Biochemist: The target is an LPS-assembly lipoprotein from Phyllobacteriaceae, possibly a single domain of it, and the binder is an antibody Fv.

Target: MTGSVNDNIRSKLASISINQPGDRVTQEVRNNLIFLFGGGAGEPTSPVYSLQLGISSRDLSLLLVQNATNDKSGQPTAGSMRMTGNYTLTRLSDGKVVGNGTRIVTADYDAPRQRYAVLRAQRDANIRAAREVAEAINLSIAQDLSKL

Starting design: VH: DVQLQESGPSLVKPSQTLSLTCSVTGDSDRKGYYSWIRKFPGNRLEYMGYVLSTGWTSYNPSLKSRISITRDTSKNQYYLDLNSVTTEDTATYYCANNLLSYWGQGTLVTVSA VL: DIVLTQSPATLSVTPGNSVSLSCRASQSVGVFFHWYQQKSHESPRLLIKFVSHTSSGIPSRFSGSGSGTDFTLSINSVETEDFGMYFCQQSFSNHSTFGGGTKLEIK

A model of the two together, with the target as the first chain:
């Protein structure tokens, strides 16, 4: 019973096709979801579901400036990347939306004084946030599919 | 069973904003996403953009500086605003649901001085 | 942009005969490929989604095939109600695009 339900959900996840995003952040989330859905088997050739993603990333470090009052010690500035993942899951046979939602994650990073190191740290935070948002979306979709 | 209907002005002057409304019925759970498409004279279709049920939007890059797609979930209505129109924006404008399975009847908008 | 090239631009056919309409993408679009029909004074109507999945209410004489960059809409035994415009669409990229259309007309 339980194993049959898990196999059914796993089969449905593997039948989800995801639109190709136009930006790097959405592509990173998409790549993680392809792996989570197919377990390395890649994208389906005969999809049963379509997934539309809407991903945004905002660096909350705009609120974290080096303090001009007392922070001249050279201490590292911490940063935080907030990623919002919107998704809509549609069944192709009838066009019905079978699940949708929003997931928000935050990934922290050290913001060193060197500008090139900051850019690398921000990119690494985006990669970590993309993985976490993909995992959250995957769990939500599995739940949505279990209700079918 | 989803029905869509476009409404708005049929004539707009150059440099003004084109504003259209898509009214949706039969979408009982209101969870889909909705798109705007236009058809130019000469049978060319152009995908303009969409809005998800959460308010997230995606726009055609060639329109991104001029387009806004919004929604009012309480009225189940979706809106298109296209700024700074020219005669080249003369087209029949359609709204459609997800996967473009259902389309409105279309509304012809002419941009003319 | 992903460019979709439909051929032929116009296809004349006698009712009862079968036809094939071609659409070629400038790059691979995977399975994110769809076909629409538009008759005079009507809105576009989804025929085939995701290459080969017939939309609800579409007659079985319509079928889709292809992969990657080359796609075909087949109409077996064309009926008089089938005349009109046919468009292909890719939804692979965030910027979806349509083909230029094929006009199916009576011979």

Where does the antibody sit?

Structural biologist: Across strands bearing Gln52, Asn86, Thr88, Thr90 and Asn100, and on loops around Asn19, Pro47 and Leu92 to Val97. The structures and binding effects here all come from prediction, with no laboratory measurement behind them. H: and L: mark the antibody's heavy and light chains, target residues have no prefix, and numbering is sequential along each chain.

Biochemist: Each variant is compared with the best design so far, the baseline. What happens with H:Gly32Asn plus L:His53Asn?

Structural biologist: Predicted affinity decreases sharply. H:Gly32 in CDR-H1 only grazes Val97, as L:His53 in CDR-L2 does Pro47. The variant has no reliable placement on the target, so its contacts can't explain the loss, and neither mutation can be singled out.

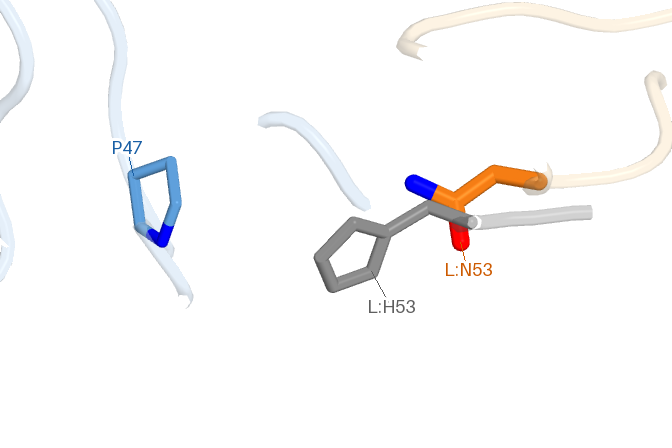
L:His53Asn near Pro47, with the old side chain gray, the new one orange and the target blue. Each close-up shows one of several predicted models, with close polar atoms joined by dashes; a bond that most other predictions lack is treated as absent in the text.

Biochemist: And L:Phe50Leu?

Structural biologist: It is predicted to bind worse. This CDR-L2 ring rests against Pro47, Ser50 and Leu92, whereas leucine keeps only Leu92. The smaller side chain probably covers too little of the patch.

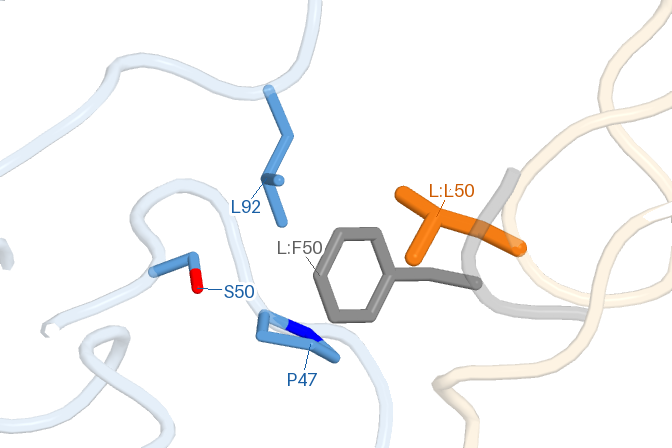
L:Phe50Leu with the target's Pro47, Ser50 and Leu92.

Biochemist: What does L:His53Ile do?

Structural biologist: The modelled interface improves, making this the baseline. Where histidine skims Pro47, isoleucine settles against Leu92, a hydrophobic pairing that plausibly buries more nonpolar surface. H:Tyr33 also gains a hydrogen bond to Gln52.

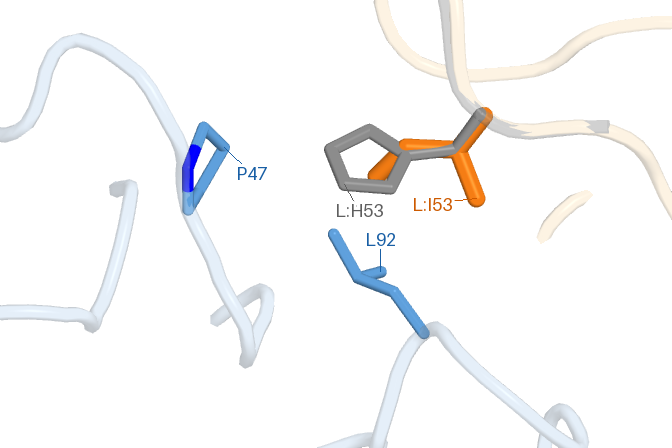
L:His53Ile with the target's Pro47 and Leu92.

Biochemist: How about H:Ser53Asn with H:Trp56Ile, both in CDR-H2?

Structural biologist: That pair is predicted to bind far worse. The serine's hydrogen bond to Asn100 gives way to faint contact with Asn86 and Thr102. Tryptophan lies over Gly54 and Ile55, but isoleucine meets Ser56 and Thr84 as the antibody shifts. Despite new light-chain contacts, H:Lys31 loses its hold on Val97 and Asn100, and H:Tyr33 its bond to Gln52. Either mutation could be responsible.

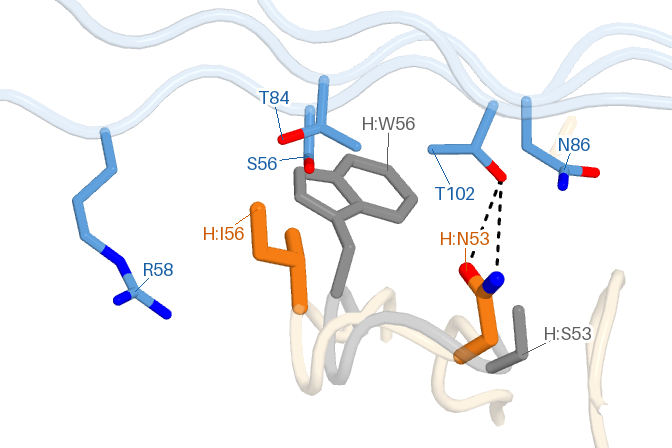
H:Trp56Ile and H:Ser53Asn, with the old binder laid onto the new pose, beside Ser56, Arg58, Thr84, Asn86 and Thr102.

Biochemist: What about H:Asn98Gly in CDR-H3?

Structural biologist: Predicted affinity decreases. Asparagine hydrogen-bonds to Thr90 and the backbone of Gly95, while glycine makes no lasting contact. L:Ile53 also leaves Leu92. Gains at Gln52 and Asn19 apparently don't make up for this.

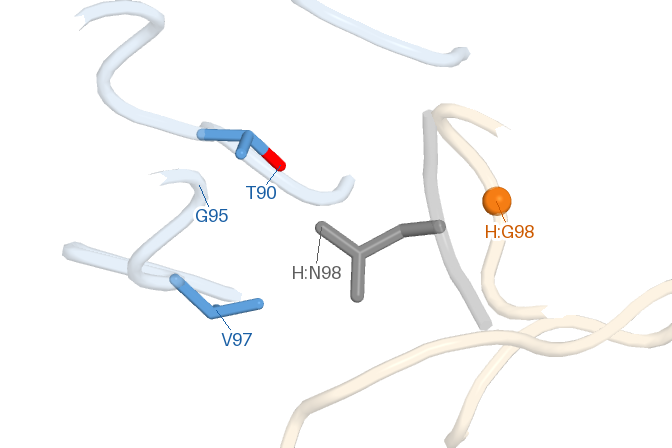
H:Asn98Gly with the target's Thr90, Gly95 and Val97.

Biochemist: And L:Phe50Asn?

Structural biologist: The modelled interface deteriorates badly. The ring's packing against Ser50 and Leu92 dwindles to a brush with Ser17 and Leu92. L:Val31 loses Pro47, L:Ile53 loses Leu92, and H:Lys31 loses its backbone bond to Asn100. Leucine was less costly, which suggests that both size and nonpolar character matter here.

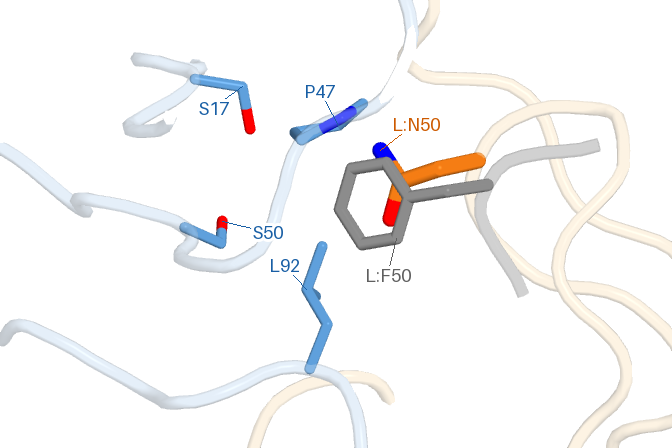
L:Phe50Asn with the target's Ser17, Pro47, Ser50 and Leu92.

Biochemist: How does H:Tyr33Pro fare?

Structural biologist: It is predicted to bind much worse. This CDR-H1 tyrosine lies against Gln52 and Thr88 and hydrogen-bonds to Gln52; proline retains just Thr88. H:Lys31's packing against Asn100 and H:Ser53's bond to it go too. Besides removing the ring and hydroxyl, proline may distort the loop.

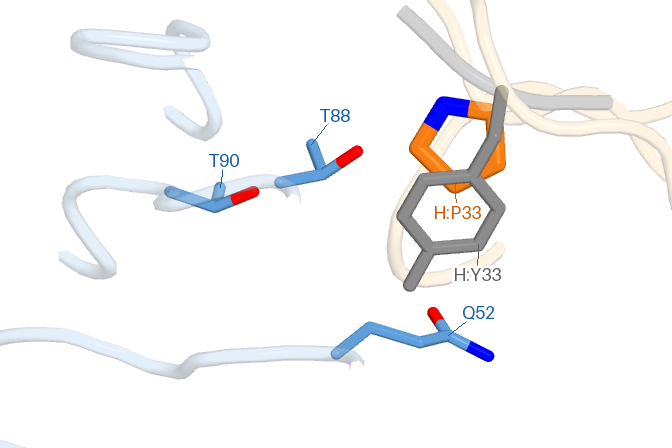
H:Tyr33Pro with the target's Gln52, Thr88 and Thr90.

Biochemist: What comes of L:Ser91Gln in CDR-L3?

Structural biologist: A steep decrease in predicted affinity. Serine makes only glancing contact with Asn19, and with glutamine the antibody's position is uncertain. There may be no room for a longer side chain, but the contacts don't establish that.

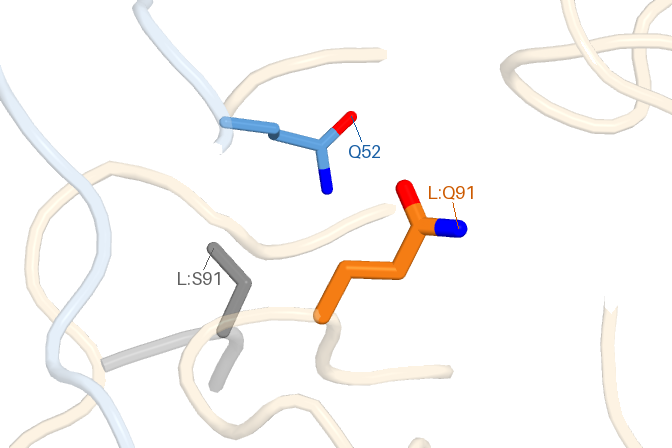
L:Ser91Gln with the target's Gln52.

Biochemist: And L:Ile53Leu?

Structural biologist: Predicted affinity is about the same, so isoleucine stays. Leucine touches Pro47 and Leu92 lightly, without isoleucine's firmer packing on Leu92, and L:Val31 loses Pro47. Aliphatic character may count for more here than the exact branching.

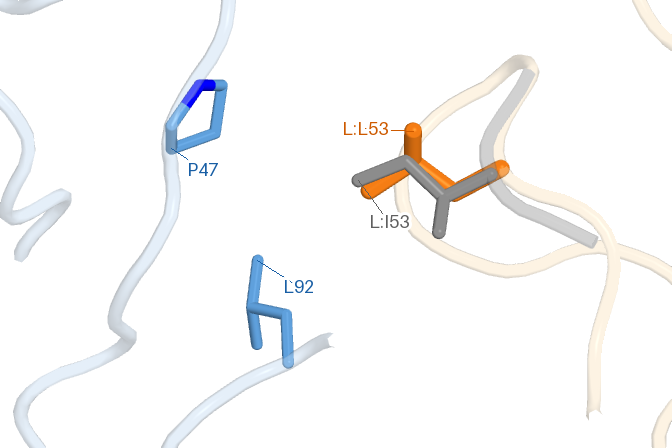
L:Ile53Leu with the target's Pro47 and Leu92.

Biochemist: What about L:Phe92Leu in CDR-L3?

Structural biologist: The modelled interface is essentially level with the baseline, which stands. Both residues lie against Gln20 and form a backbone-to-backbone hydrogen bond with it, so the ring seems dispensable. New bonds from L:Asn94 to Asn19 and Gln52 bring no net benefit.

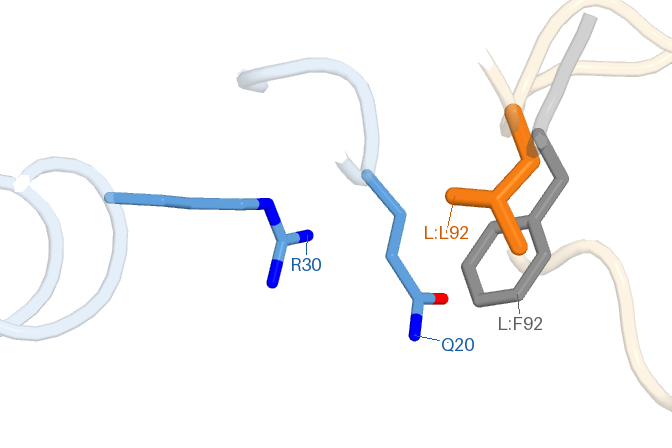
L:Phe92Leu with the target's Gln20 and Arg30.

Biochemist: And H:Leu99Phe in CDR-H3?

Structural biologist: Predicted affinity decreases greatly. Leucine reaches Thr90 and Leu92, phenylalanine only Thr90. H:Tyr33 loses its Gln52 bond and Thr88 contact, and H:Lys31 its backbone bond to Asn100. The rigid, bulkier ring probably keeps its neighbours from seating properly.

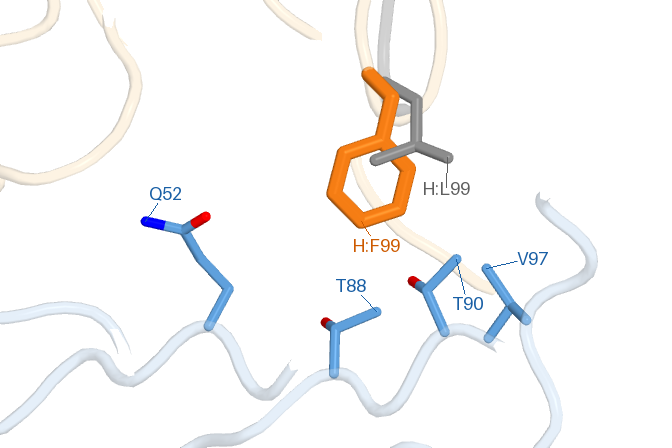
H:Leu99Phe, with the old binder laid onto the new pose, beside Gln52, Thr88, Thr90 and Val97.

Biochemist: What does L:Phe92Asn do?

Structural biologist: This variant is predicted to bind better and becomes the baseline. Asparagine keeps the packing and backbone pairing with Gln20, and its side chain adds a hydrogen bond to that residue's backbone. L:Ser91 gains a backbone bond to Asn19, although the bonds from H:Lys31 to Asn100 and H:Tyr33 to Gln52 drop out. An amide can satisfy exposed main-chain groups as neither phenylalanine nor leucine can, which may explain the gain.

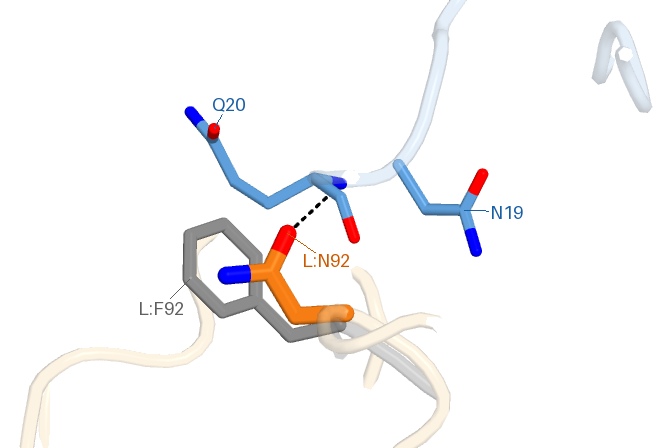
L:Phe92Asn with the target's Asn19 and Gln20.

Biochemist: How about H:Lys31Arg together with H:Leu52Met?

Structural biologist: Predicted affinity increases, and both are carried forward. In CDR-H1, arginine keeps lysine's contacts with Val97 and Asn100 and adds a hydrogen bond to the Val97 backbone. In CDR-H2, leucine only skims the strands, whereas flexible methionine nestles against Gln52, Leu53, Asn86 and Tyr87. H:Asp27 gains a salt bridge to Lys96 and H:Asn98 a bond to the Gly95 backbone, while L:Val31 loses Thr45 and L:Asn92 its packing against Gln20. The credit can't be divided between the mutations.

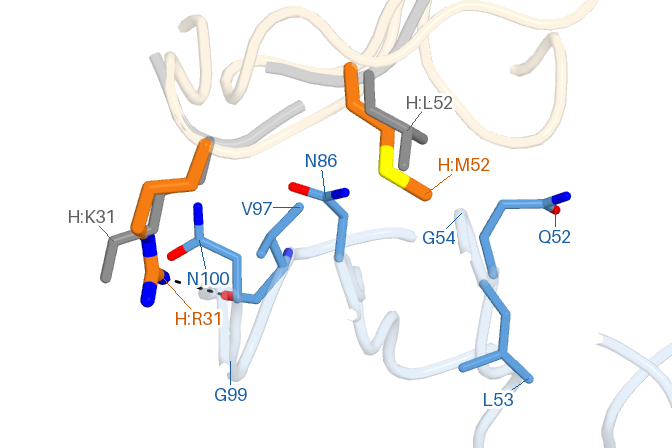
H:Leu52Met and H:Lys31Arg with the target's Gln52, Leu53, Gly54, Asn86, Val97, Gly99 and Asn100.

Biochemist: And L:Val31Leu in CDR-L1?

Structural biologist: Predicted affinity hardly moves, so valine remains. Leucine keeps the Pro47 contact and extends to Thr45, but the extra reach seems to add little.

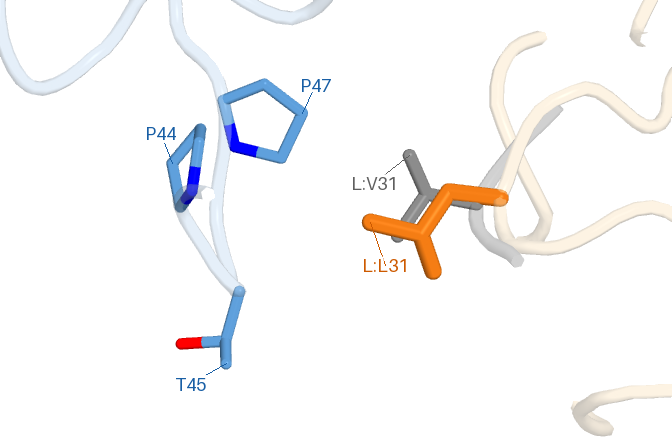
L:Val31Leu with the target's Pro44, Thr45 and Pro47.

Biochemist: What about L:Phe50Trp?

Structural biologist: It is predicted to bind about equally well, and phenylalanine is retained. Tryptophan preserves the contacts with Ser50 and Leu92, reaches Pro47 and hydrogen-bonds to Ser17. H:Asn98 gains a bond to Thr90 and L:Asn92 rests against Gln20 again, but the H:Asp27 salt bridge disappears. Either aromatic seems to cover the patch adequately.

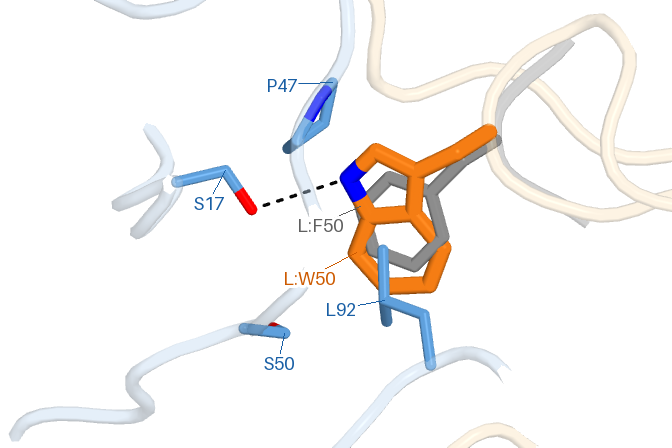
L:Phe50Trp with the target's Ser17, Pro47, Ser50 and Leu92.

Biochemist: Which design is best overall?

Structural biologist: The one carrying H:Lys31Arg, H:Leu52Met, L:His53Ile and L:Phe92Asn. It is predicted to bind far better than the starting design, and its interface is modelled with confidence.

Final design: VH: DVQLQESGPSLVKPSQTLSLTCSVTGDSDRRGYYSWIRKFPGNRLEYMGYVMSTGWTSYNPSLKSRISITRDTSKNQYYLDLNSVTTEDTATYYCANNLLSYWGQGTLVTVSA VL: DIVLTQSPATLSVTPGNSVSLSCRASQSVGVFFHWYQQKSHESPRLLIKFVSITSSGIPSRFSGSGSGTDFTLSINSVETEDFGMYFCQQSNSNHSTFGGGTKLEIK

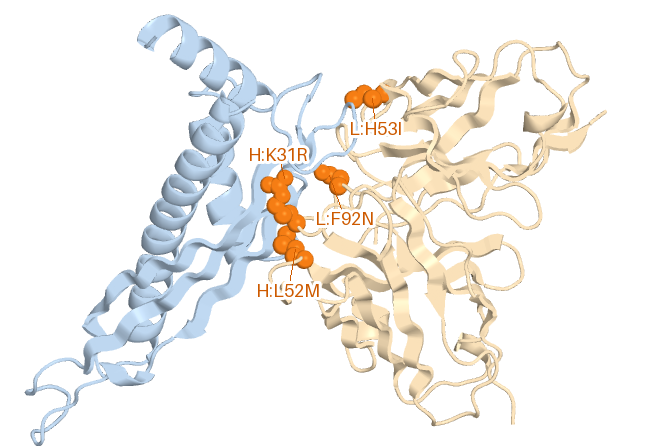
The whole final complex, with the target pale blue, the binder pale orange and side chains that differ from the start as orange spheres.

Biochemist: So what does this target want from a binder?

Structural biologist: Around Leu92, the predictions favor nonpolar cover: phenylalanine or tryptophan at L:50, and isoleucine or leucine at L:53. At Gln20, they favor asparagine at L:92, which can hydrogen-bond to the backbone.

On the strands, they favor keeping H:Tyr33 against Gln52 and Thr88, H:Leu99 against Thr90, and the amide of H:Asn98 within reach of Gly95. H:Arg31 at Val97 and H:Met52 on the strands are supported as a pair, as is keeping H:Ser53 and H:Trp56. H:Tyr50, H:Thr54 and the H:Asp27 salt bridge also belong to the modelled interface, but none of them is varied.

The predictions argue against a smaller or polar residue at L:50, proline at H:33, glycine at H:98, phenylalanine at H:99, glutamine at L:91, and asparagines at H:32 and L:53 together. Extra contact alone, as with L:Leu31 or L:Trp50, need not raise predicted affinity.